# Antibody Fv variants against an Amycolatopsis polyketide cyclase/dehydrase

The target is a polyketide cyclase/dehydrase from Amycolatopsis.

Target sequence: MTLTTPGRAETRTISVAAPPARVLEYLADPRHIPEWAPRFATAVDHDHDDIWRVQTEGGPQRVAVRVAADHGVVDVVSADAPNLGLFTRVVPNLTGAELIFSLFFPDGTDPSAVDAQMVVVGEELRAVRDRVESGR

Starting Fv, numbered sequentially along each chain: VH: EVQLVQSGAEVKKPGSSVKVSCKASGYIFTNGAFHWVRQAPGQGLEWIGEIHPIIDRTKYNQKFKDRATLTVDKSTSTAYMELSSLRSEDTAVYYCARLGPYPFLPPSSVWGQGTLVTVSS VL: DIQMTQSPSSVSASVGDRVTITCKASQSVGELLAWYQQKPGKSPKLLIYKIYGRQSGVPSRFSDSGSGTDFTLTISSLQPEDFATYFCQQLYSAPYTFGGGTKVEIK

The two are predicted to dock like this:
């Protein structure tokens, strides 16, 4: 019997001086992943449908990039274990946008590993913001 | 692809210290953690400790806490393990590795080639 | 510290045999367990990280099962290149301890 057990959830946000649609346009294109997440990916190539091949430190990996732009959704999840990955939301913040990144870690994940990952998430949020704001 | 290249074999006398280097070549040195693991001849693997460069945090196996020191040099992309007060039972191959779990990244395991440290009179 | 008890310590087997290796943790490690293969003179190679599964390039004859305290690595049909020593490692709580190893030898 399998019980449903949540992991440790960590969420970080950043305000972006741009309309939500512009943030989504940038984030929804997987070819931009190496720009905002260089610690995760050095290259990205399309495989099929919503599946992309990502070159990582440990070799190629397959991710699903799931977009529902009408609802501000861009999720980047493992193709082989889709409950693992980065879950993003873009919502209006008055005339700008708020970018929300959520990650879920298996129960018992080393707290130091979680802390290190959340520093990286802060870098990723800033990178998306800076790219979107500079590109207008 | 990321590679971990370790310093060469060393022969040491009891009571001395050894400092093994592990140079990361490839993308981002501060990504993830470095683990140090040793293997005495004909024996299993023993975890020594880990260092997370991005948050400057270390953890040690309590067995080594008083004798092991893990450091990083971000400017040269190099991790170090120093073991002091050496004794003959410290003779082993010392590995650096980047081990899972990577909570966001897909799992990966990258190991250095190993550094033989021989402690003898 | 979490003790990882691995059995058997060695097994003699022929090509084509099914080999089963077990690891028992002294307390629950959830699914944070990895399996490695090590050949003489070489660094360990990750085969399976339980939560993600078999690593890229690892043949499908390698599989794992279990959770919590009891874990099993199975080689469904042993091949000549599978004669090696196998280790489990828990990644739940530091120190991230290894099992004692299982040497798989040709019969």
């Amino acid at each position: 019997m399998t019980l449903t057990t949540p992991g440790r959830a960590e969420t970080r946000t950043i305000s972006v001086a741009a309309p939500p649609a512009r943030v989504l346009e940038y984030l929804a294109d997987p070819r931009h992943i190496p720009e905002w997440a260089p610690r995760f990916a050095t290259a990205v190539d399309h495989d099929h449908d919503d599946i992309w091949r990502v070159q990582t430190e440990g070799g190629p990996q397959r991710v699903a990039v799931r977009v529902a732009a009408d609802h501000g959704v861009v999720d980047v999840v493992s193709a082989d274990a889709p409950n693992l990955g980065l879950f993003t939301r873009v919502v209006p913040n008055l005339t700008g946008a708020e970018l929300i990144f959520s990650l879920f870690f298996p129960d018992g994940t080393d707290p130091s590993a979680v802390d290190a990952q959340m520093v990286v998430v802060g870098e990723e949020l800033r990178a998306v913001r800076d790219r979107v704001e500079s590109g207008r | 692809e990321v590679q971990l290249v370790q310093s060469g074999a060393e022969v040491k006398k009891p009571g001395s210290s050894v400092k093994v280097s592990c140079k990361a070549s490839g993308y981002i040195f501060t990504n993830g953690a470095f683990h140090w693991v040793r293997q005495a001849p004909g024996q299993g693997l023993e975890w020594i400790g880990e260092i997370h460069p991005i948050i400057d945090r270390t953890k040690y196996n309590q067995k080594f806490k008083d004798r092991a020191t893990l450091t990083v040099d971000k400017s040269t992309s190099t991790a170090y393990m120093e073991l002091s007060s050496l004794r003959s039972e410290d003779t082993a191959v010392y590995y650096c590795a980047r081990l899972g779990p990577y909570p966001f990244l897909p799992p990966s395991s990258v190991w250095g080639q190993g550094t033989l440290v021989t402690v003898s009179s | 510290d979490i003790q990882m008890t691995q059995s058997p310590s060695s097994v003699s087997a022929s090509v084509g045999d099914r080999v089963t290796i077990t690891c028992k943790a002294s307390q629950s490690v959830g699914e944070l367990l990895a399996w490695y293969q090590q050949k003489p003179g070489k660094s360990p190679k990750l085969l399976i990280y339980k939560i993600y599964g078999r690593q890229s390039g690892v043949p499908s004859r390698f599989s794992d099962s279990g959770s919590g305290t009891d874990f099993t690595l199975t080689i469904s049909s042993l091949q000549p290149e599978d004669f090696a020593t196998y280790f489990c490692q828990q990644l739940y709580s530091a120190p991230y301890t290894f099992g004692g190893g299982t040497k798989v030898e040709i019969k």

All structures and outcomes here are computed predictions rather than measurements, and real binding may differ.

## The light-chain loops

The first trial makes the replacement VL Y52F in CDR-L2, and predicted binding is essentially unchanged. Phenylalanine rests against target Leu84 as tyrosine does, which suggests that the hydroxyl adds little beside this nonpolar loop residue. The starting Fv remains the parent sequence, the best so far and the basis for the next trial.

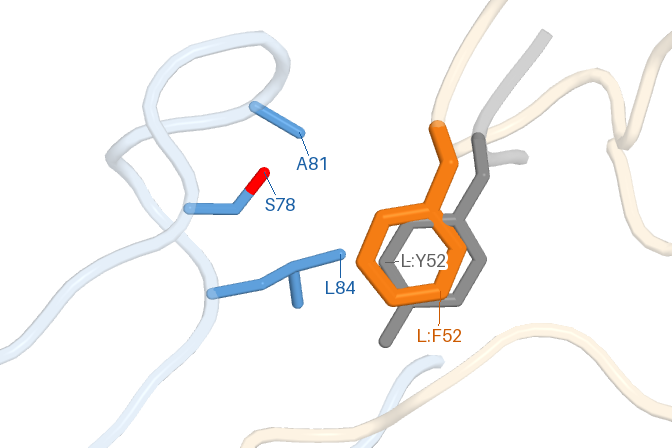
VL Y52F with target Ser78, Ala81 and Leu84, showing the old side chain in gray, the new one in orange and target residues in blue. In every panel, a dashed line is a polar contact in that particular model; some don't hold up in repeat predictions, and the text doesn't count them.

With VL Y52M, predicted affinity again stays about level. Methionine keeps the contact with target Leu84, so a flexible hydrophobic chain appears able to stand in for the ring. The parent sequence keeps its tyrosine.

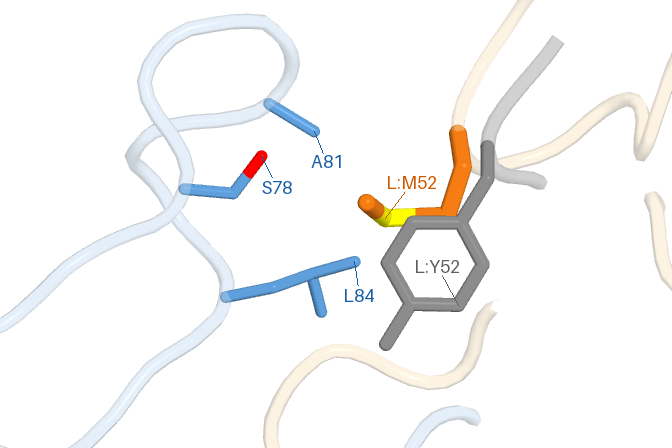
VL Y52M with target Ser78, Ala81 and Leu84.

VL G30K, in CDR-L1, is expected to help. Glycine has no stable contact with the target, whereas lysine forms a salt bridge to Asp107 in a target loop. This charge pairing is the likely source of the gain, although heavy-chain contacts also shift, including an added hydrogen bond from VH Asn31 to target Arg39. VL Lys30 enters the parent sequence.

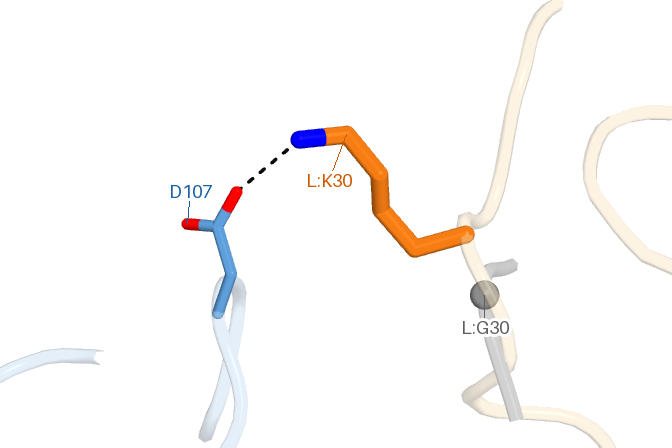
VL G30K with target Asp107.

## CDR-H2, CDR-H3 and CDR-L2

The next trial combines VH I55Y in CDR-H2 with VH Y102V in CDR-H3, and the modelled interaction gets much weaker. Both original residues lie against a target helix, VH Ile55 touching target Ser112, Asp115 and Ala116, and VH Tyr102 touching target Ala113 and Gln117. The variant cannot be placed reliably on the target, so its contacts offer no explanation and neither replacement can be blamed alone. Both are dropped.

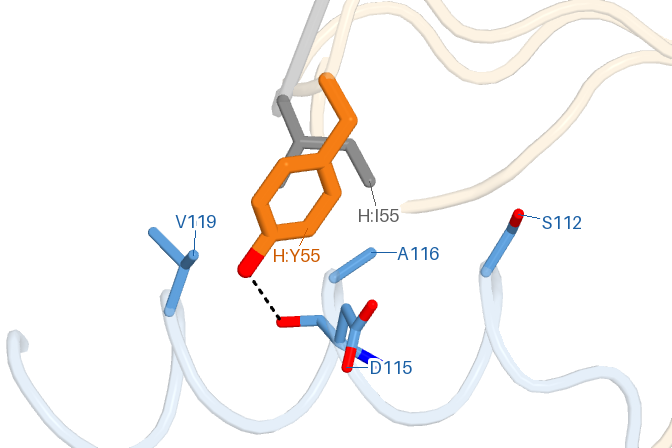
VH I55Y with target Ser112, Asp115, Ala116 and Val119.

With VH H52Y in CDR-H2, predicted affinity is higher. Histidine sits against target Ser112 and Ala113. Tyrosine preserves those contacts, extends to target Ala116 and forms a hydrogen bond with target Asp110. The larger ring probably covers these small helix residues more fully while offering a donor to the nearby carboxylate. The replacement is carried forward.

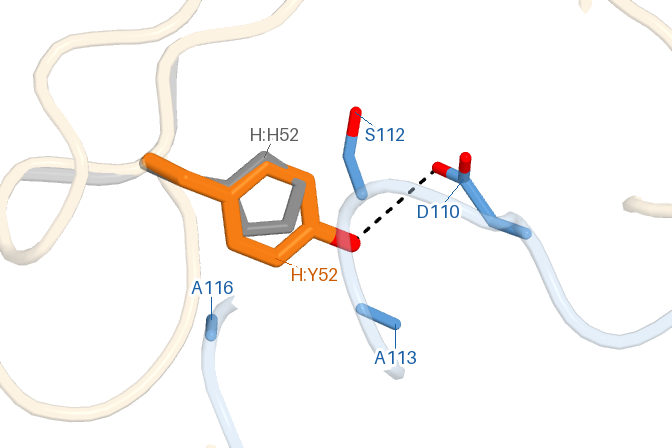
VH H52Y with target Asp110, Ser112, Ala113 and Ala116.

VH I54L in CDR-H2 and VL I51P in CDR-L2 are made together, and predicted binding is stronger. VH Leu54 keeps isoleucine's contact with target Val119 but loses Ala116, while VL Pro51 touches target Pro106 as its predecessor does. Elsewhere, VL Tyr52 now reaches target Pro106, and VH Pro103 moves from target Phe105 and Gln117 to Phe40. A better fit of nonpolar surfaces is plausible, but the contributions cannot be separated. Both replacements join the parent sequence.

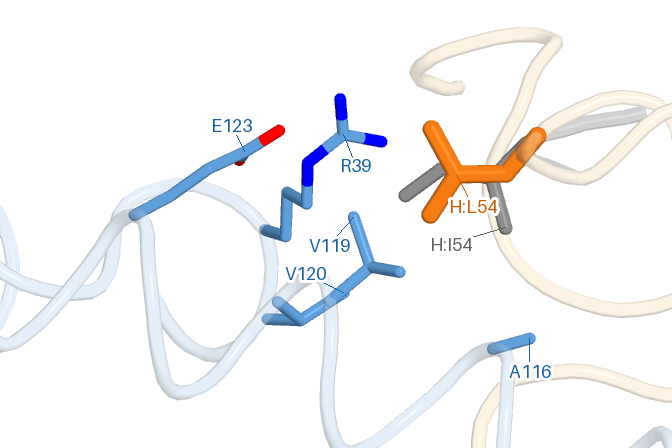
VH I54L with target Arg39, Ala116, Val119, Val120 and Glu123.

VH Y102L leaves the modelled interaction about the same. Tyrosine contacts target Ala113 and makes a backbone hydrogen bond to target Gln117, whereas leucine only grazes these residues and target Phe105. The aromatic ring therefore seems dispensable, at least when leucine takes its place. The parent sequence is unchanged.

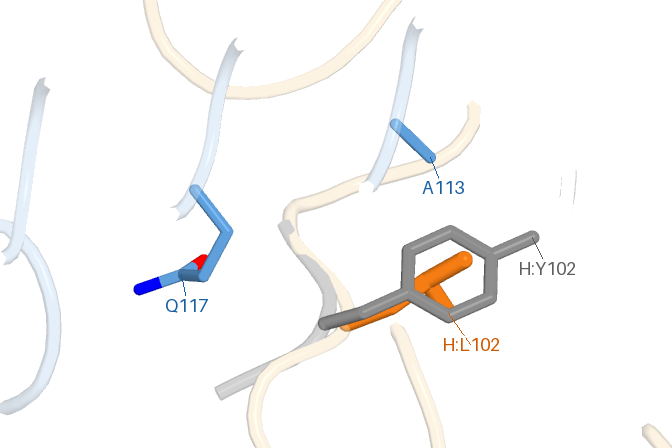
VH Y102L with target Ala113 and Gln117.

VL Y52D is expected to hurt. In the current parent sequence, tyrosine lies against target Leu84 and Pro106, but aspartate loses Pro106 and hardly reaches Leu84. Since phenylalanine and methionine are tolerated in the earlier background, this patch seems to need hydrophobic bulk that a short, charged side chain cannot supply. Tyrosine stays.

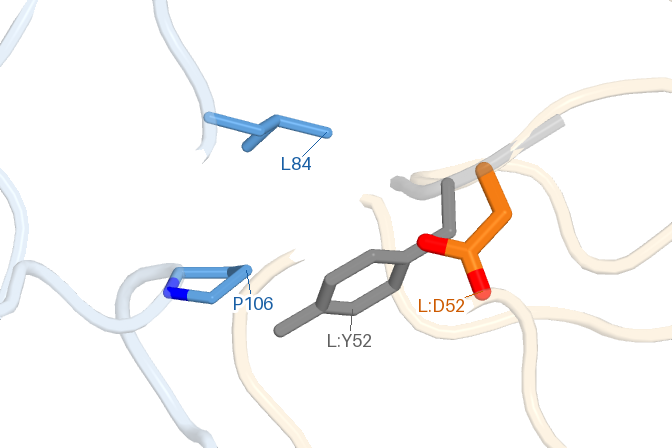
VL Y52D with target Leu84 and Pro106.

## CDR-H1 and CDR-H2

VH N31W, in CDR-H1, gives lower predicted affinity. Asparagine lies against target Arg39 and hydrogen-bonds to both its backbone and its side chain. Tryptophan still touches Arg39 and reaches target Gln117 and Val120, but loses the hydrogen bonds. CDR-H3 also gives up contacts with target Phe40, Val76 and Leu84. The added surface apparently does not repay these losses, and asparagine is retained.

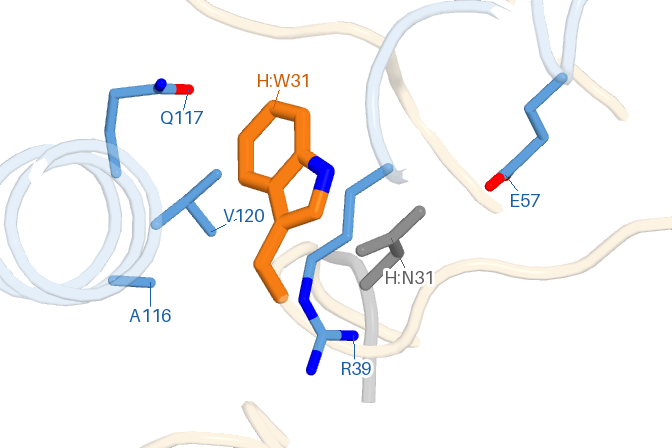
VH N31W with target Arg39, Glu57, Ala116, Gln117 and Val120.

With VH L54H, predicted binding is weaker. Leucine contacts only target Val119. Histidine keeps that contact, adds target Arg39 and hydrogen-bonds to target Glu123, so the contacts do not explain the decline. One possibility is that partly burying a polar ring beside valine costs more than the hydrogen bond returns. The parent sequence keeps leucine.

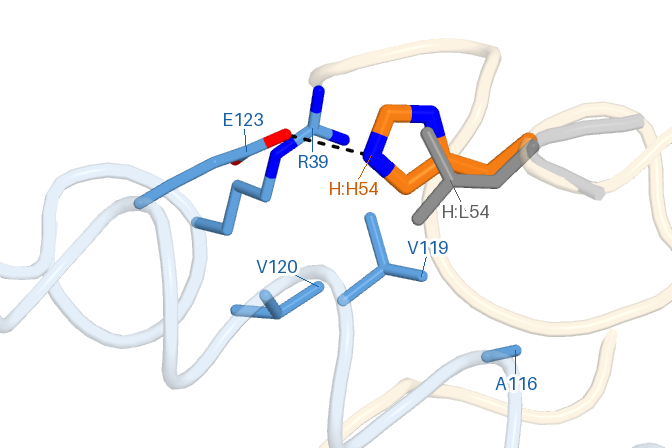
VH L54H with target Arg39, Ala116, Val119, Val120 and Glu123.

After VH E50Y in CDR-H2, predicted affinity is about the same. Glutamate places a negative charge close to target Asp110. Tyrosine removes that charge and both touches and hydrogen-bonds to target Asp110 and Ser112. However, VH Tyr52 loses its own hydrogen bond to Asp110, so the gains may be offset. The replacement is not adopted.

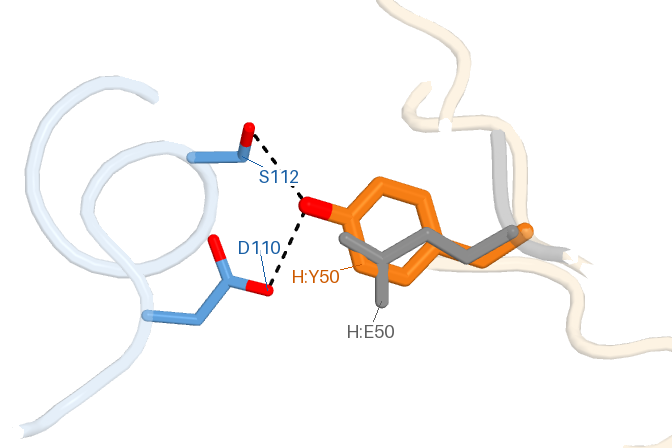
VH E50Y with target Asp110 and Ser112.

VH E50T is expected neither to help nor to hurt. Threonine also removes the negative charge near target Asp110, but makes no lasting target contact. Together with the tyrosine result, this suggests that the apparent repulsion costs little, perhaps because VH Lys59 already pairs with that aspartate. Glutamate remains.

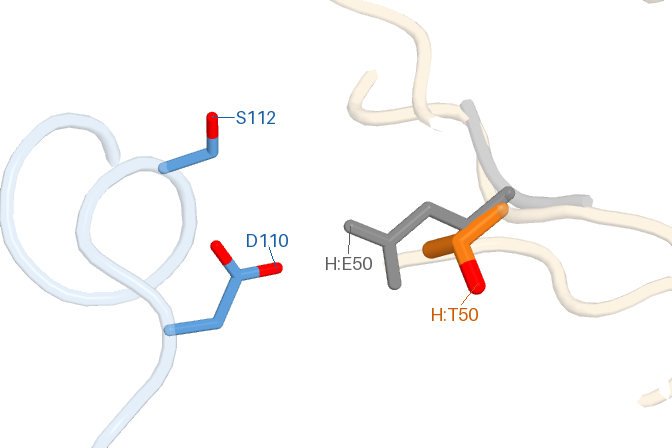
VH E50T with target Asp110 and Ser112.

With VH N31Y, the modelled interaction gets weaker. Like tryptophan, tyrosine touches target Arg39, Gln117 and Val120 without reproducing asparagine's hydrogen bonds to Arg39, and CDR-H3 again loses contacts with target Phe40 and Leu84. Both aromatic variants point to a preference for a compact polar side chain here. VH Asn31 stays in the parent sequence.

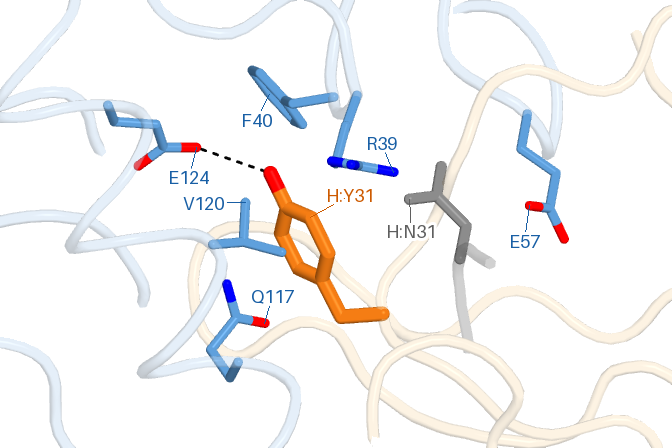
VH N31Y with target Arg39, Phe40, Glu57, Gln117, Val120 and Glu124.

## Heavy-chain loops at the target helix and Glu57

VH I55M results in weaker predicted binding. Isoleucine now rests on target Ser112 and Ala116, whereas methionine contacts target Asp115 and Ala116. The hydrogen bond from VH Tyr52 to target Asp110 also disappears. Hydrophobicity alone seems insufficient, and isoleucine's compact, branched shape may help seat CDR-H2 on the helix. Methionine is not carried forward.

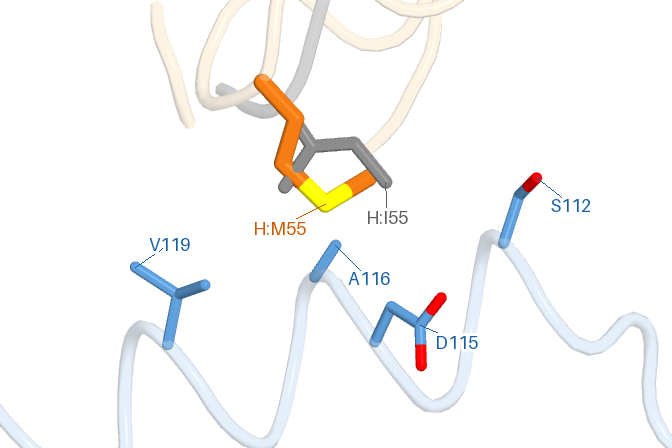
VH I55M with target Ser112, Asp115, Ala116 and Val119.

For VH I55Q, predicted affinity is much lower. Glutamine touches target Ala116 and hydrogen-bonds to its backbone, but loses isoleucine's contact with target Ser112. VH Tyr52 again loses its bond to target Asp110, and VH Arg57 sits less closely against target Asp115. A side chain that is polar as well as flexible appears to suit this site even less than methionine. Isoleucine is kept.

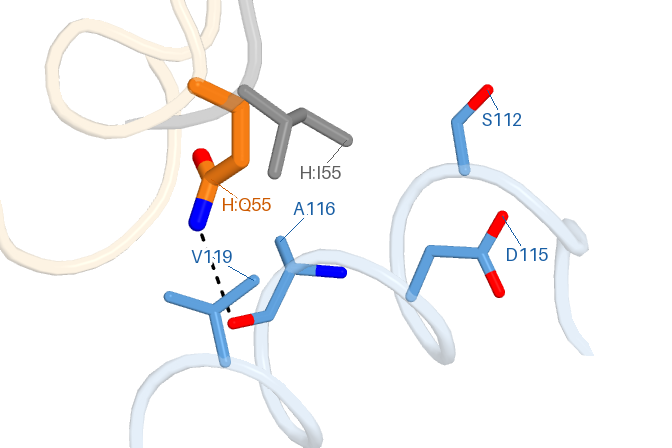
VH I55Q with target Ser112, Asp115, Ala116 and Val119.

Pairing VH R57L in CDR-H2 with VH G100E in CDR-H3 is expected to hurt severely. Leucine trades arginine's salt bridge with target Asp115 for a contact with target Ser112. VH Gly100 only brushes target Glu57, and the glutamate replacing it finds no stable partner. The lost salt bridge, a new negative charge near an acidic residue or reduced loop flexibility could each contribute, and this trial does not distinguish them. Neither replacement is retained.

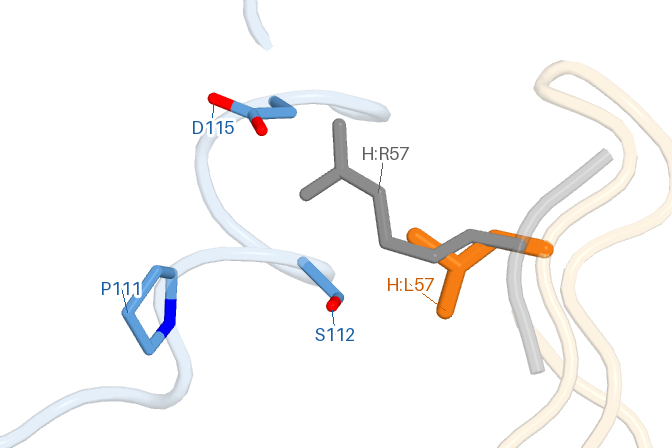
VH R57L with target Pro111, Ser112 and Asp115.

## The whole interface

The best design carries VL G30K, VL I51P, VH H52Y and VH I54L. Its predicted binding is far stronger than that of the starting Fv, and its interface is modelled with confidence.

Final Fv: VH: EVQLVQSGAEVKKPGSSVKVSCKASGYIFTNGAFHWVRQAPGQGLEWIGEIYPLIDRTKYNQKFKDRATLTVDKSTSTAYMELSSLRSEDTAVYYCARLGPYPFLPPSSVWGQGTLVTVSS VL: DIQMTQSPSSVSASVGDRVTITCKASQSVKELLAWYQQKPGKSPKLLIYKPYGRQSGVPSRFSDSGSGTDFTLTISSLQPEDFATYFCQQLYSAPYTFGGGTKVEIK

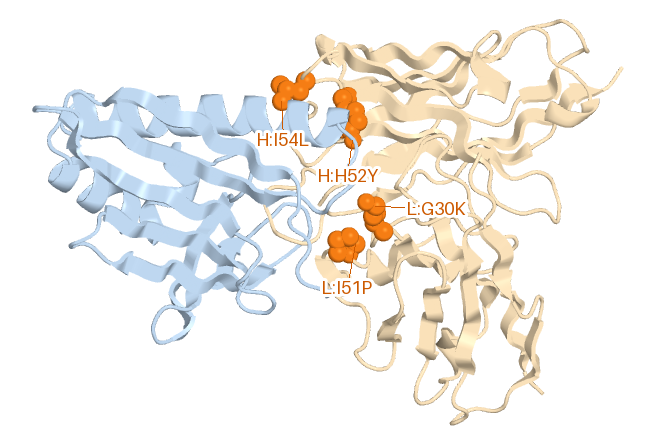
The final complex, with the target in pale blue, the Fv in pale orange and side chains that differ from the start as orange spheres.

The predictions favor a binder that combines a hydrophobic CDR-H3 with well-placed polar partners. VH Pro103, Phe104 and Leu105 together cover a largely nonpolar target surface that includes Phe40, Val63, Val76 and Leu86, although no trial varies these positions. Basic side chains meet the target's acidic ones: VL Lys30 pairs with Asp107, VH Lys59 with Asp110, VH Arg57 with Asp115 and VH Arg98 with Glu57. Of these, only VL Lys30 is tested in isolation.

Along the target helix, the predictions favor tyrosine at VH 52, which also reaches target Asp110, an aliphatic residue such as leucine at VH 54, and isoleucine at VH 55. Target Arg39 is best matched by a small hydrogen-bonding residue, asparagine, at VH 31, and target Leu84 by a sizeable hydrophobic or aromatic residue at VL 52. VH 50 and VH 102 tolerate the single replacements tried, without a predicted gain.

The predictions disfavor bulky aromatics at VH 31, histidine at VH 54, flexible or polar side chains at VH 55 and aspartate at VL 52, as well as the VH pairs I55Y with Y102V and R57L with G100E. New contacts are expected to help most when they leave existing hydrogen bonds and close nonpolar fits intact.